A phenylalanine stood out from a strand of the target, a NAC domain-containing protein from Panicoideae, offering an aromatic surface beside a loop rich in glycine and alanine. A minibinder of 72 residues was designed against this site and then mutated. All structures, and all verdicts on whether binding rose, fell or held steady, came from computation rather than measurement.

Target sequence: MATLAADTPQPDDPAPTPSDDRLLSFLRLKLGGEALPAAAGAHFHDCDIYAADPATLTAGYLPALERKGEGYSWFFFTFVRPKSSTDSRKKRMVGGGAGTWHSERAPRAVLDGEGNCVGHTQYFSYKRKTGKSCSERTDWYMVEFTDGQEGDHDRIHGGEPVLVLCKIYKAHSDSGLNQRRRRV

Starting binder sequence: MTREEILAGIEKLLEKSPALREYPPEIREIYLAQSQGSVKQLRDNGLEARAEMYERNGRYAKLYFEMLEKQQ

In the starting model, the binder's Lys16, Ser17, Leu20 and Tyr23 followed the target's loop from Gly32 to Ala38. The binder's third helix ran on toward target Phe79, while its fourth helix lay against target Lys30 and Gly33. Each candidate was built from and compared with the best design so far, called the reference.

Predicted binding after p.Ala19Leu, p.Leu20Met, p.Tyr23Asn and p.Asp44Lys deteriorated sharply. In the reference, binder Leu20 rested on target Ala35, and Tyr23 lay against target Ala38 while hydrogen bonding to the backbone of Leu36. Binder Ala19 and Asp44 only grazed the target. The candidate could not be placed reliably, so its contacts were unknown. Disturbed packing along the loop was a plausible cause, but no single mutation could be blamed.

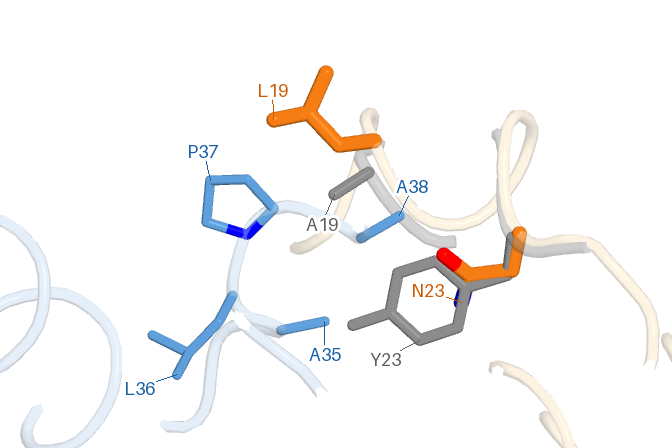
Mutations p.Tyr23Asn and p.Ala19Leu, laid onto the reference pose near target Ala35 to Ala38, with old side chains gray, new ones orange and target residues blue. Each close-up shows one of several predicted models, with close polar atoms joined by dashes; the text follows the consensus of the predictions, so the two can differ.

The candidate carrying p.Leu42Val and p.Arg50Trp was expected to lose much of its affinity. Binder Leu42 had packed against target Phe79, and Arg50 had brushed target Leu31. Again no dependable pose emerged. Valine is shorter and less suited to a helix than leucine, and tryptophan needs room for a rigid double ring, so either might have spoiled the fit.

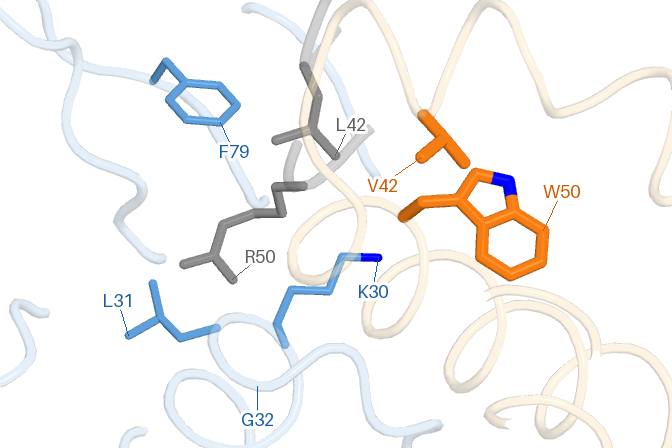
Mutations p.Arg50Trp and p.Leu42Val, laid onto the reference pose near target Lys30, Leu31, Gly32 and Phe79.

On the next prediction, p.Glu26Asp made binding essentially no different. Neither acid kept a lasting contact with the target from this position in the third helix. Shortening the side chain while preserving its charge apparently cost little, and the reference was kept.

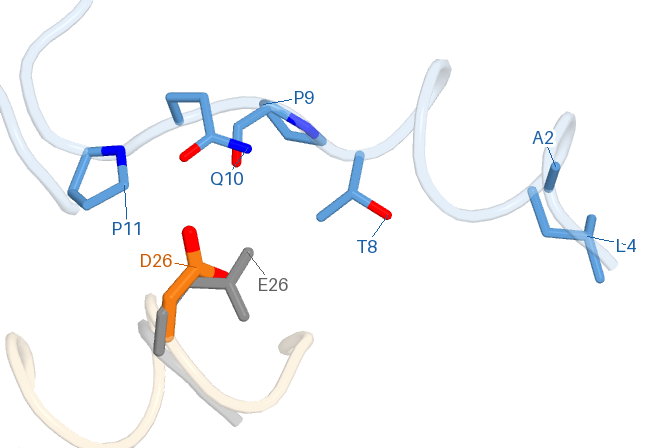
Mutation p.Glu26Asp, with target residues including Pro9, Gln10 and Pro11.

Together, p.Glu22Tyr, p.Glu26Asp, p.Tyr31Pro and p.Tyr54Phe appeared to compromise modelled binding. Binder Phe54 still packed on target Gly33 but, lacking a hydroxyl, gave up the hydrogen bond to the backbone of target Lys30. Proline, which tends to disrupt helices, dropped the contact of binder Tyr31 with target Ala35, and binder Asn57 lost its bond to the Gly33 backbone. Position 22 remained peripheral and p.Glu26Asp had been neutral alone, so suspicion fell on the two lost tyrosines.

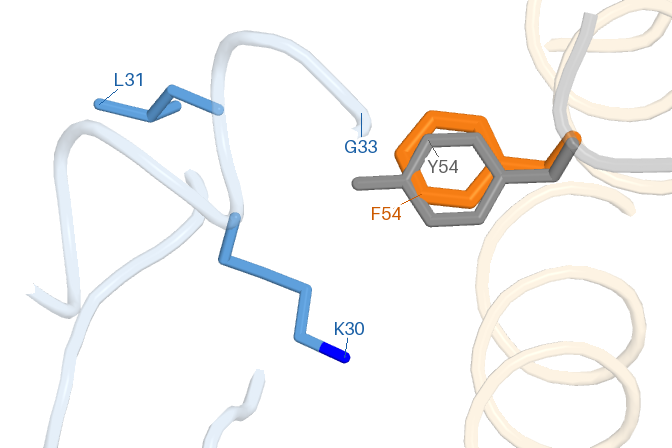
Mutation p.Tyr54Phe, with target Lys30, Leu31 and Gly33.

Of the reference and the p.Leu42Phe candidate, the better predicted binder was the candidate. Both side chains packed against target Phe79 from the third helix, but a ring offers a broader nonpolar face, which probably suited its aromatic partner. Binder Met53 also came to rest on target Gly33. This candidate became the reference.

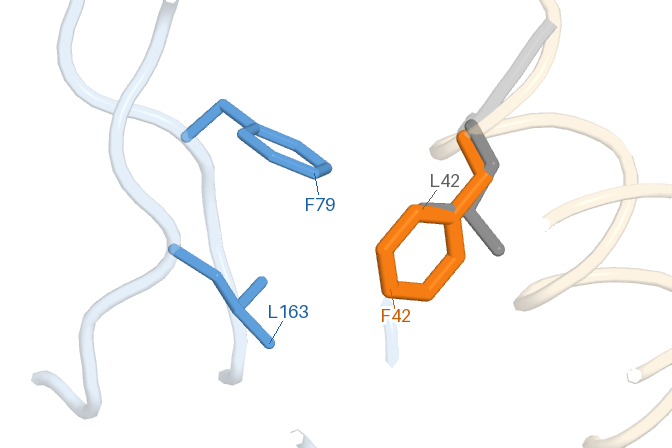
Mutation p.Leu42Phe, with target Phe79 and Leu163.

It seemed from the model that the candidate with p.Leu20Glu and p.Ile27Leu bound far less strongly than the reference. Binder Leu20 had covered target Ala35, whereas Ile27 only skimmed target Ala38 and Ala42. No trustworthy pose was found. Placing a carboxylate against the methyl group of alanine looked the likelier fault, although the pair was not separated.

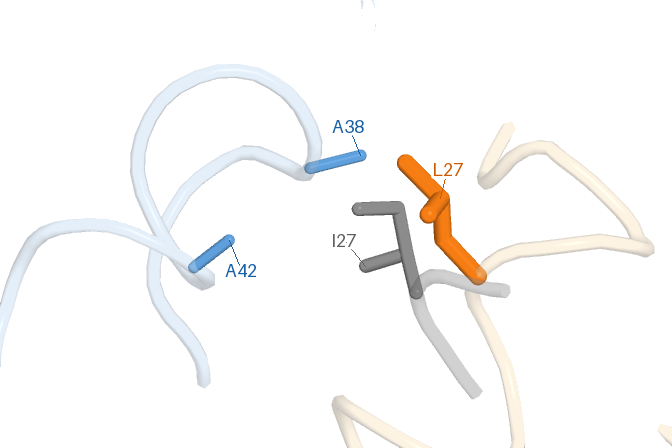
Mutation p.Ile27Leu, with target Ala38 and Ala42.

Computed binding after p.Ile30Val and p.Tyr54Val deteriorated. Binder Ile30 had packed on target Ala42, which the shorter valine scarcely reached. In the fourth helix, Val54 kept neither the tyrosine's packing on target Lys30 and Gly33 nor its backbone hydrogen bond, and binder Met53 and Asn57 also let go of Gly33. Both positions seemed to need their original reach.

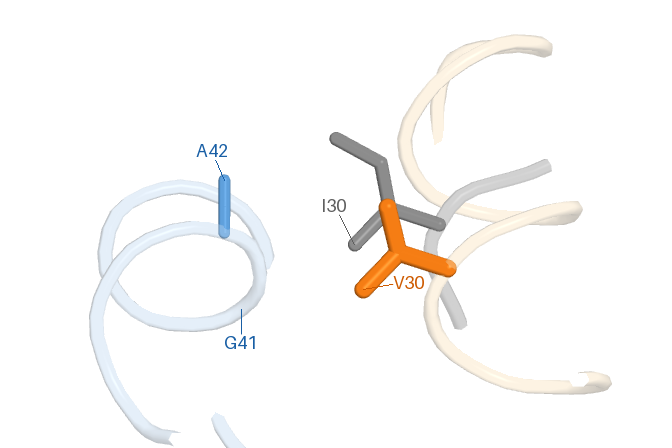
Mutation p.Ile30Val, with target Gly41 and Ala42.

The p.Asp44Phe candidate was predicted to lose a great deal of affinity, and could not be docked with confidence. Binder Asp44, in the third helix, had made only glancing contact with target Arg81, too little to explain the result. An acid near arginine may have helped electrostatically, or an exposed phenylalanine may have favored competing arrangements.

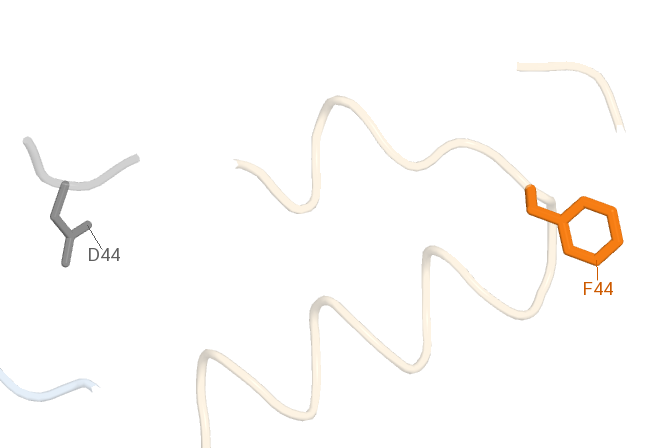
Mutation p.Asp44Phe, laid onto the reference pose, with no target residue near enough to be drawn.

By prediction, p.Pro24Thr, p.Ile27Glu, p.Gln41Leu and p.Gly58Ala made binding stronger. Binder Leu41 gave up the glutamine's hydrogen bond to the backbone of target Phe77, but kept the packing on target Cys47 and Phe79 and extended it to Asp46. Binder Phe42 now reached target Leu163, and Glu27 settled on target Ala38. Binder Thr24 and Ala58 made no steady contact, though alanine generally steadies a helix better than glycine. A fuller nonpolar cluster around Phe79 was one possible explanation, but credit belonged to the set. All four mutations entered the reference.

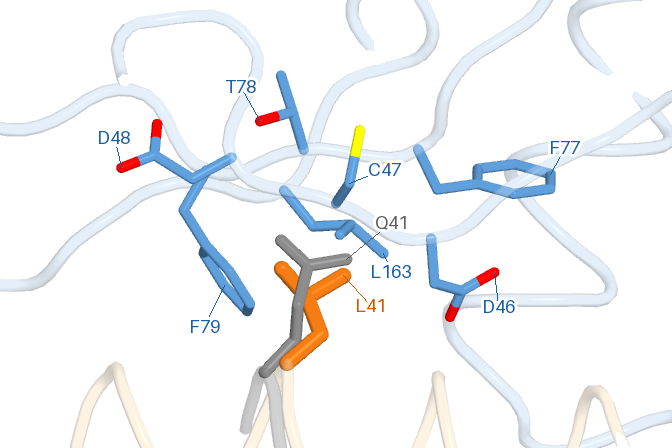
Mutation p.Gln41Leu, with target residues including Asp46, Cys47, Phe77 and Phe79.

In the calculation, p.Gln34Asn with p.Gly37Ser appeared to boost binding. Binder Asn34 hydrogen bonded to the backbone of target Gly41, as glutamine had, and Ser37 stayed at the fringe of target Asp46, as glycine had. The contacts therefore did not explain the gain, though a shorter amide and one less glycine might have made the third helix and its bond less mobile. Both mutations were carried forward.

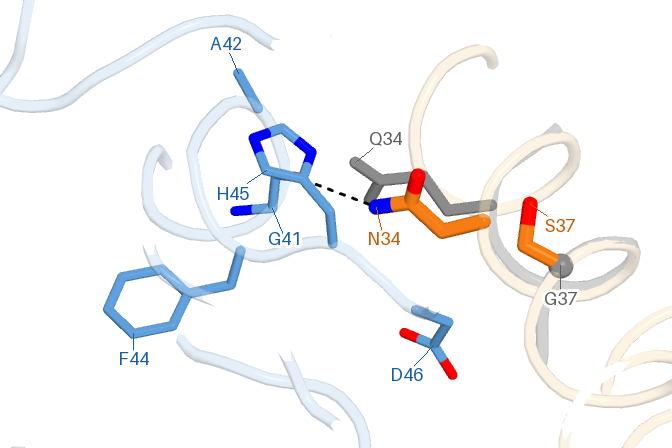
Mutations p.Gln34Asn and p.Gly37Ser, with target Gly41, Ala42, Phe44, His45 and Asp46.

Between the reference and the candidate with p.Ser17Ala, p.Glu26Leu, p.Ser37Ala and p.Asn45His, the better predicted binder was the reference, by a wide margin. Binder Ala17 lost the serine's packing and backbone hydrogen bond at target Ala35, and Glu27 lost a bond it had formed to the backbone of target Ala39. Binder His45 stayed on target Phe79 but exchanged Pro161 for Arg81. Binder Leu26 gained packing on target Pro11, while position 37 remained marginal. The lost bonds along the loop may have outweighed the new packing.

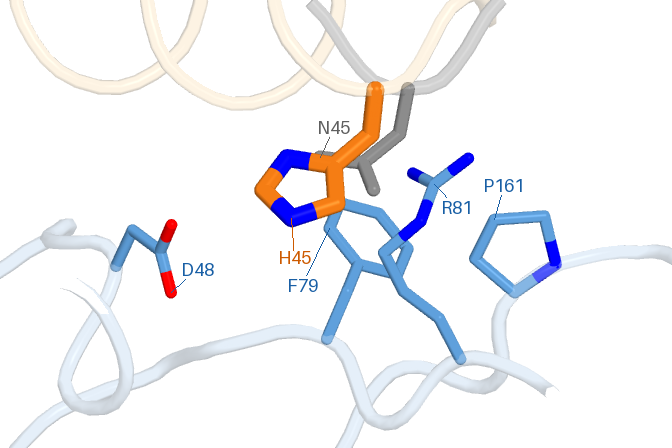
Mutation p.Asn45His, with target Asp48, Phe79, Arg81 and Pro161.

The reversion p.Phe42Leu seemed, in the model, to bind less strongly than the reference. Leucine still met target Phe79 but no longer reached Leu163, and a new contact between binder Leu41 and target Asp48 did not make up the difference. Phenylalanine had thus outperformed leucine in two backgrounds, presumably by fitting this nonpolar patch better.

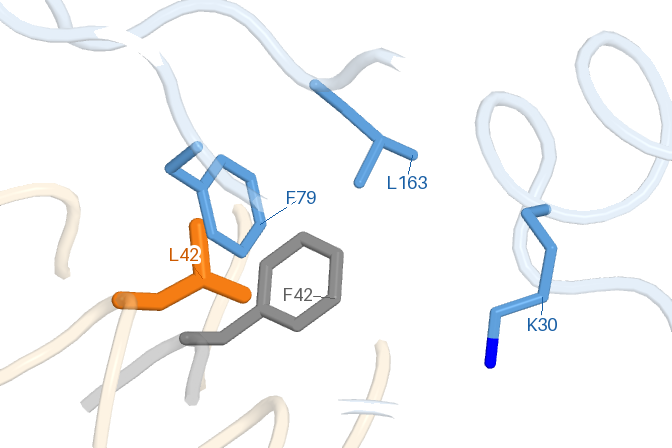
Mutation p.Phe42Leu, with target Lys30, Phe79 and Leu163.

Predicted binding after p.Leu20Asn deteriorated severely. The small polar side chain in the second helix failed to hold target Ala35. Binder Ser17 also lost its bond to that residue's backbone, and Lys16 released target Gly32 and Gly33, although some new contacts formed at target Ala38 and Gly41. This lone mutation suggested that a nonpolar residue at position 20 seated the neighboring stretch of the binder, consistent with the earlier glutamate result.

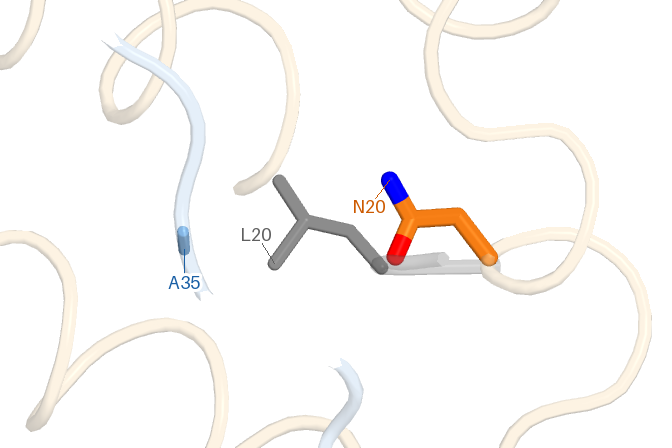
Mutation p.Leu20Asn, with target Ala35.

The p.Phe42Met candidate was expected to keep roughly the affinity of the reference, which stayed in place. Methionine packed on target Phe79 and, like leucine, missed Leu163. Neither that contact nor an aromatic ring was therefore essential. The contacts did not distinguish methionine from leucine, but its long, flexible chain may have molded better to Phe79.

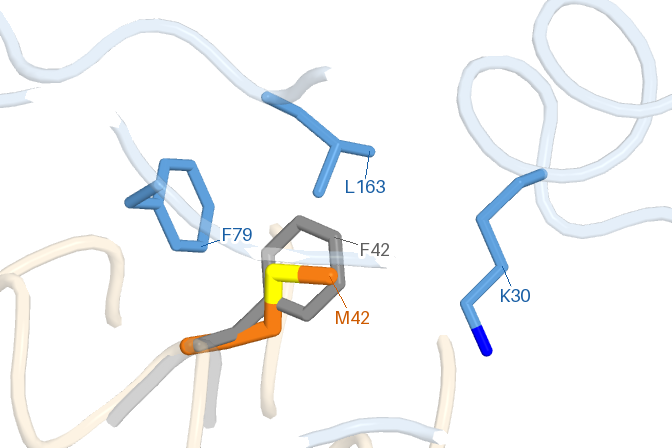
Mutation p.Phe42Met, with target Lys30, Phe79 and Leu163.

As computed, p.Ser17Asp, p.Glu22Lys, p.Tyr23Gln and p.Ile30Met made binding much weaker. Binder Asp17 and Gln23 lost the backbone bonds to target Ala35 and Leu36 and retained only light contact, while Lys16 and Leu20 also slipped from their partners. Binder Met30 preserved the packing on target Gly41 and Ala42, and position 22 had contributed little contact. New bonds elsewhere, including one from binder Ser37 to target Asp46, apparently could not offset the loosened hold on the loop.

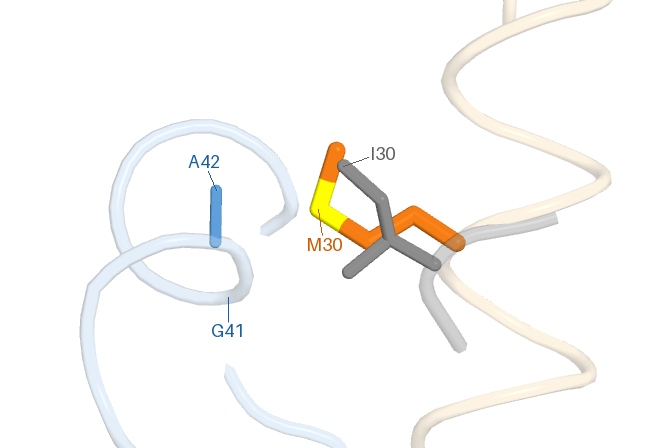
Mutation p.Ile30Met, with target Gly41 and Ala42.

In the model, p.Lys16Asn appeared to be neutral, and the reference was retained. Binder Lys16, in the first helix, had bonded to the backbone of target Gly32 and lain across Gly33 and Glu34, whereas asparagine merely brushed Glu34. These contacts were evidently dispensable, perhaps because immobilizing a flexible lysine costs about as much as it gains. Their loss was thus unlikely to explain the earlier declines by itself.

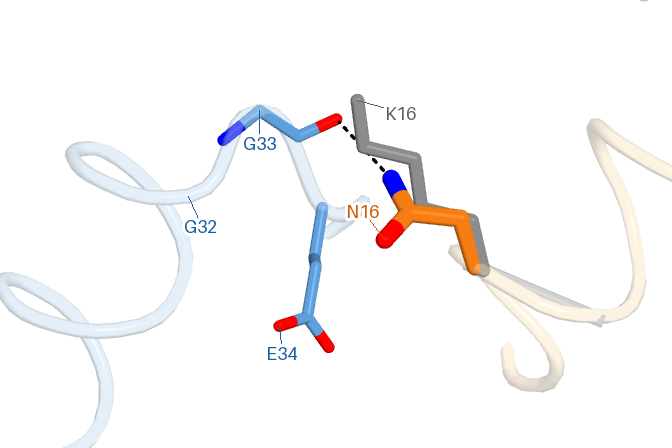
Mutation p.Lys16Asn, with target Gly32, Gly33 and Glu34.

Of the reference and the candidate with p.Ser17Asn, p.Tyr23Asn, p.Leu41Ala and p.Phe42Pro, the reference was by far the better predicted binder. The pose shifted. Binder Asn17 kept the backbone bond to target Ala35, but Asn23 made no steady contact and Leu20 left Ala35. Binder Ala41 and Pro42 still touched target Phe79 while abandoning Asp46, Cys47 and Leu163. Smaller side chains and a proline within the third helix probably weakened both ends of the interface.

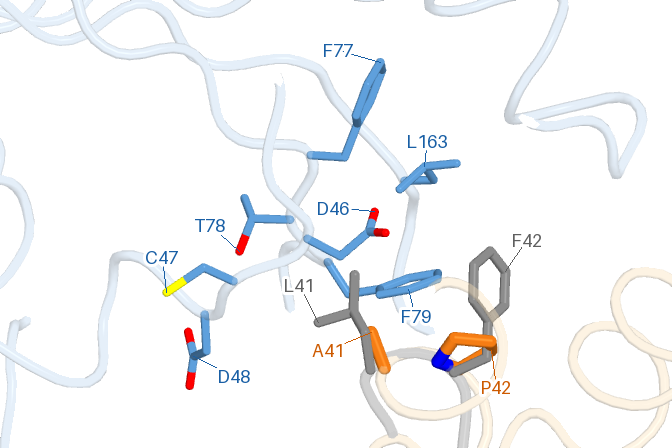
Mutations p.Leu41Ala and p.Phe42Pro, with target residues including Asp46, Cys47, Phe79 and Leu163.

The candidate with p.Glu27Val, p.Leu41Val, p.Phe42Leu and p.Leu47Ser seemed, by prediction, to bind about as strongly as the reference, which was kept. Binder Val41 and Leu42 packed only on target Phe79, and Ser47 left that ring to hydrogen bond with target Glu160. Binder Val27 moved onto target Gly41 and Ala42, Asn34 switched to the backbone of target Phe44 and Asp46, and Ser38 lost its bond to target Lys30. Since p.Phe42Leu alone had been unfavorable, the rearranged contacts may have compensated for it.

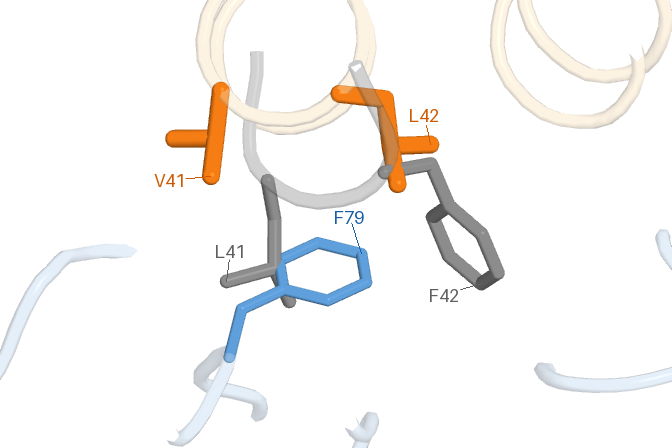
Mutations p.Leu41Val and p.Phe42Leu beside target Phe79, with the reference binder laid onto the candidate's pose.

The best design overall carried p.Pro24Thr, p.Ile27Glu, p.Gln34Asn, p.Gly37Ser, p.Gln41Leu, p.Leu42Phe and p.Gly58Ala. It was predicted to bind far better than the starting design, through a confidently modelled interface.

Final binder sequence: MTREEILAGIEKLLEKSPALREYTPEEREIYLANSQSSVKLFRDNGLEARAEMYERNARYAKLYFEMLEKQQ

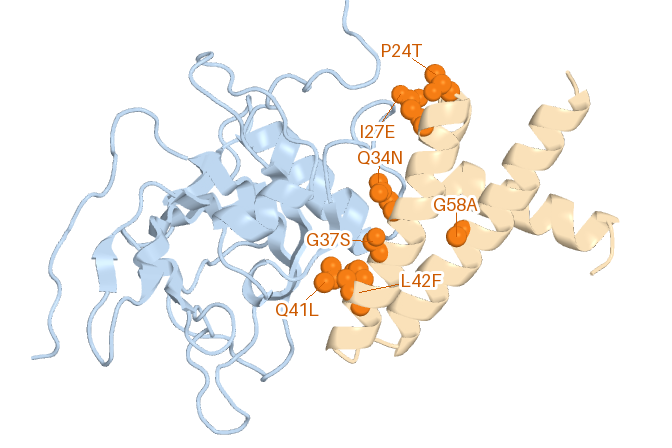
The whole final complex, with the target pale blue, the binder pale orange and the side chains that differ from the start as orange spheres.

The predictions favored a binder that held two parts of this target at once. Around target Phe79, they favored nonpolar bulk: phenylalanine or methionine at binder position 42, flanked in the best design by Leu41, Asn45 and Leu47. Along the target's glycine- and alanine-rich loop, they favored close packing combined with hydrogen bonds to the exposed backbone. Binder Leu20 on target Ala35 had the clearest support, while the cases for Ser17, Tyr23 and Tyr54 rested on combined mutations. Between these regions, the best design used the short polar Asn34 and Ser38 to bond with the target's Gly41 backbone and with Lys30 and Asp46, respectively.

Binder positions 16 and 26 tolerated the single substitutions tried. The predictions argued against polar or charged residues at position 20 and against phenylalanine in place of Asp44, despite its slight contact. Less directly, they discouraged proline within the third helix and removal of the tyrosines that held the target's backbone.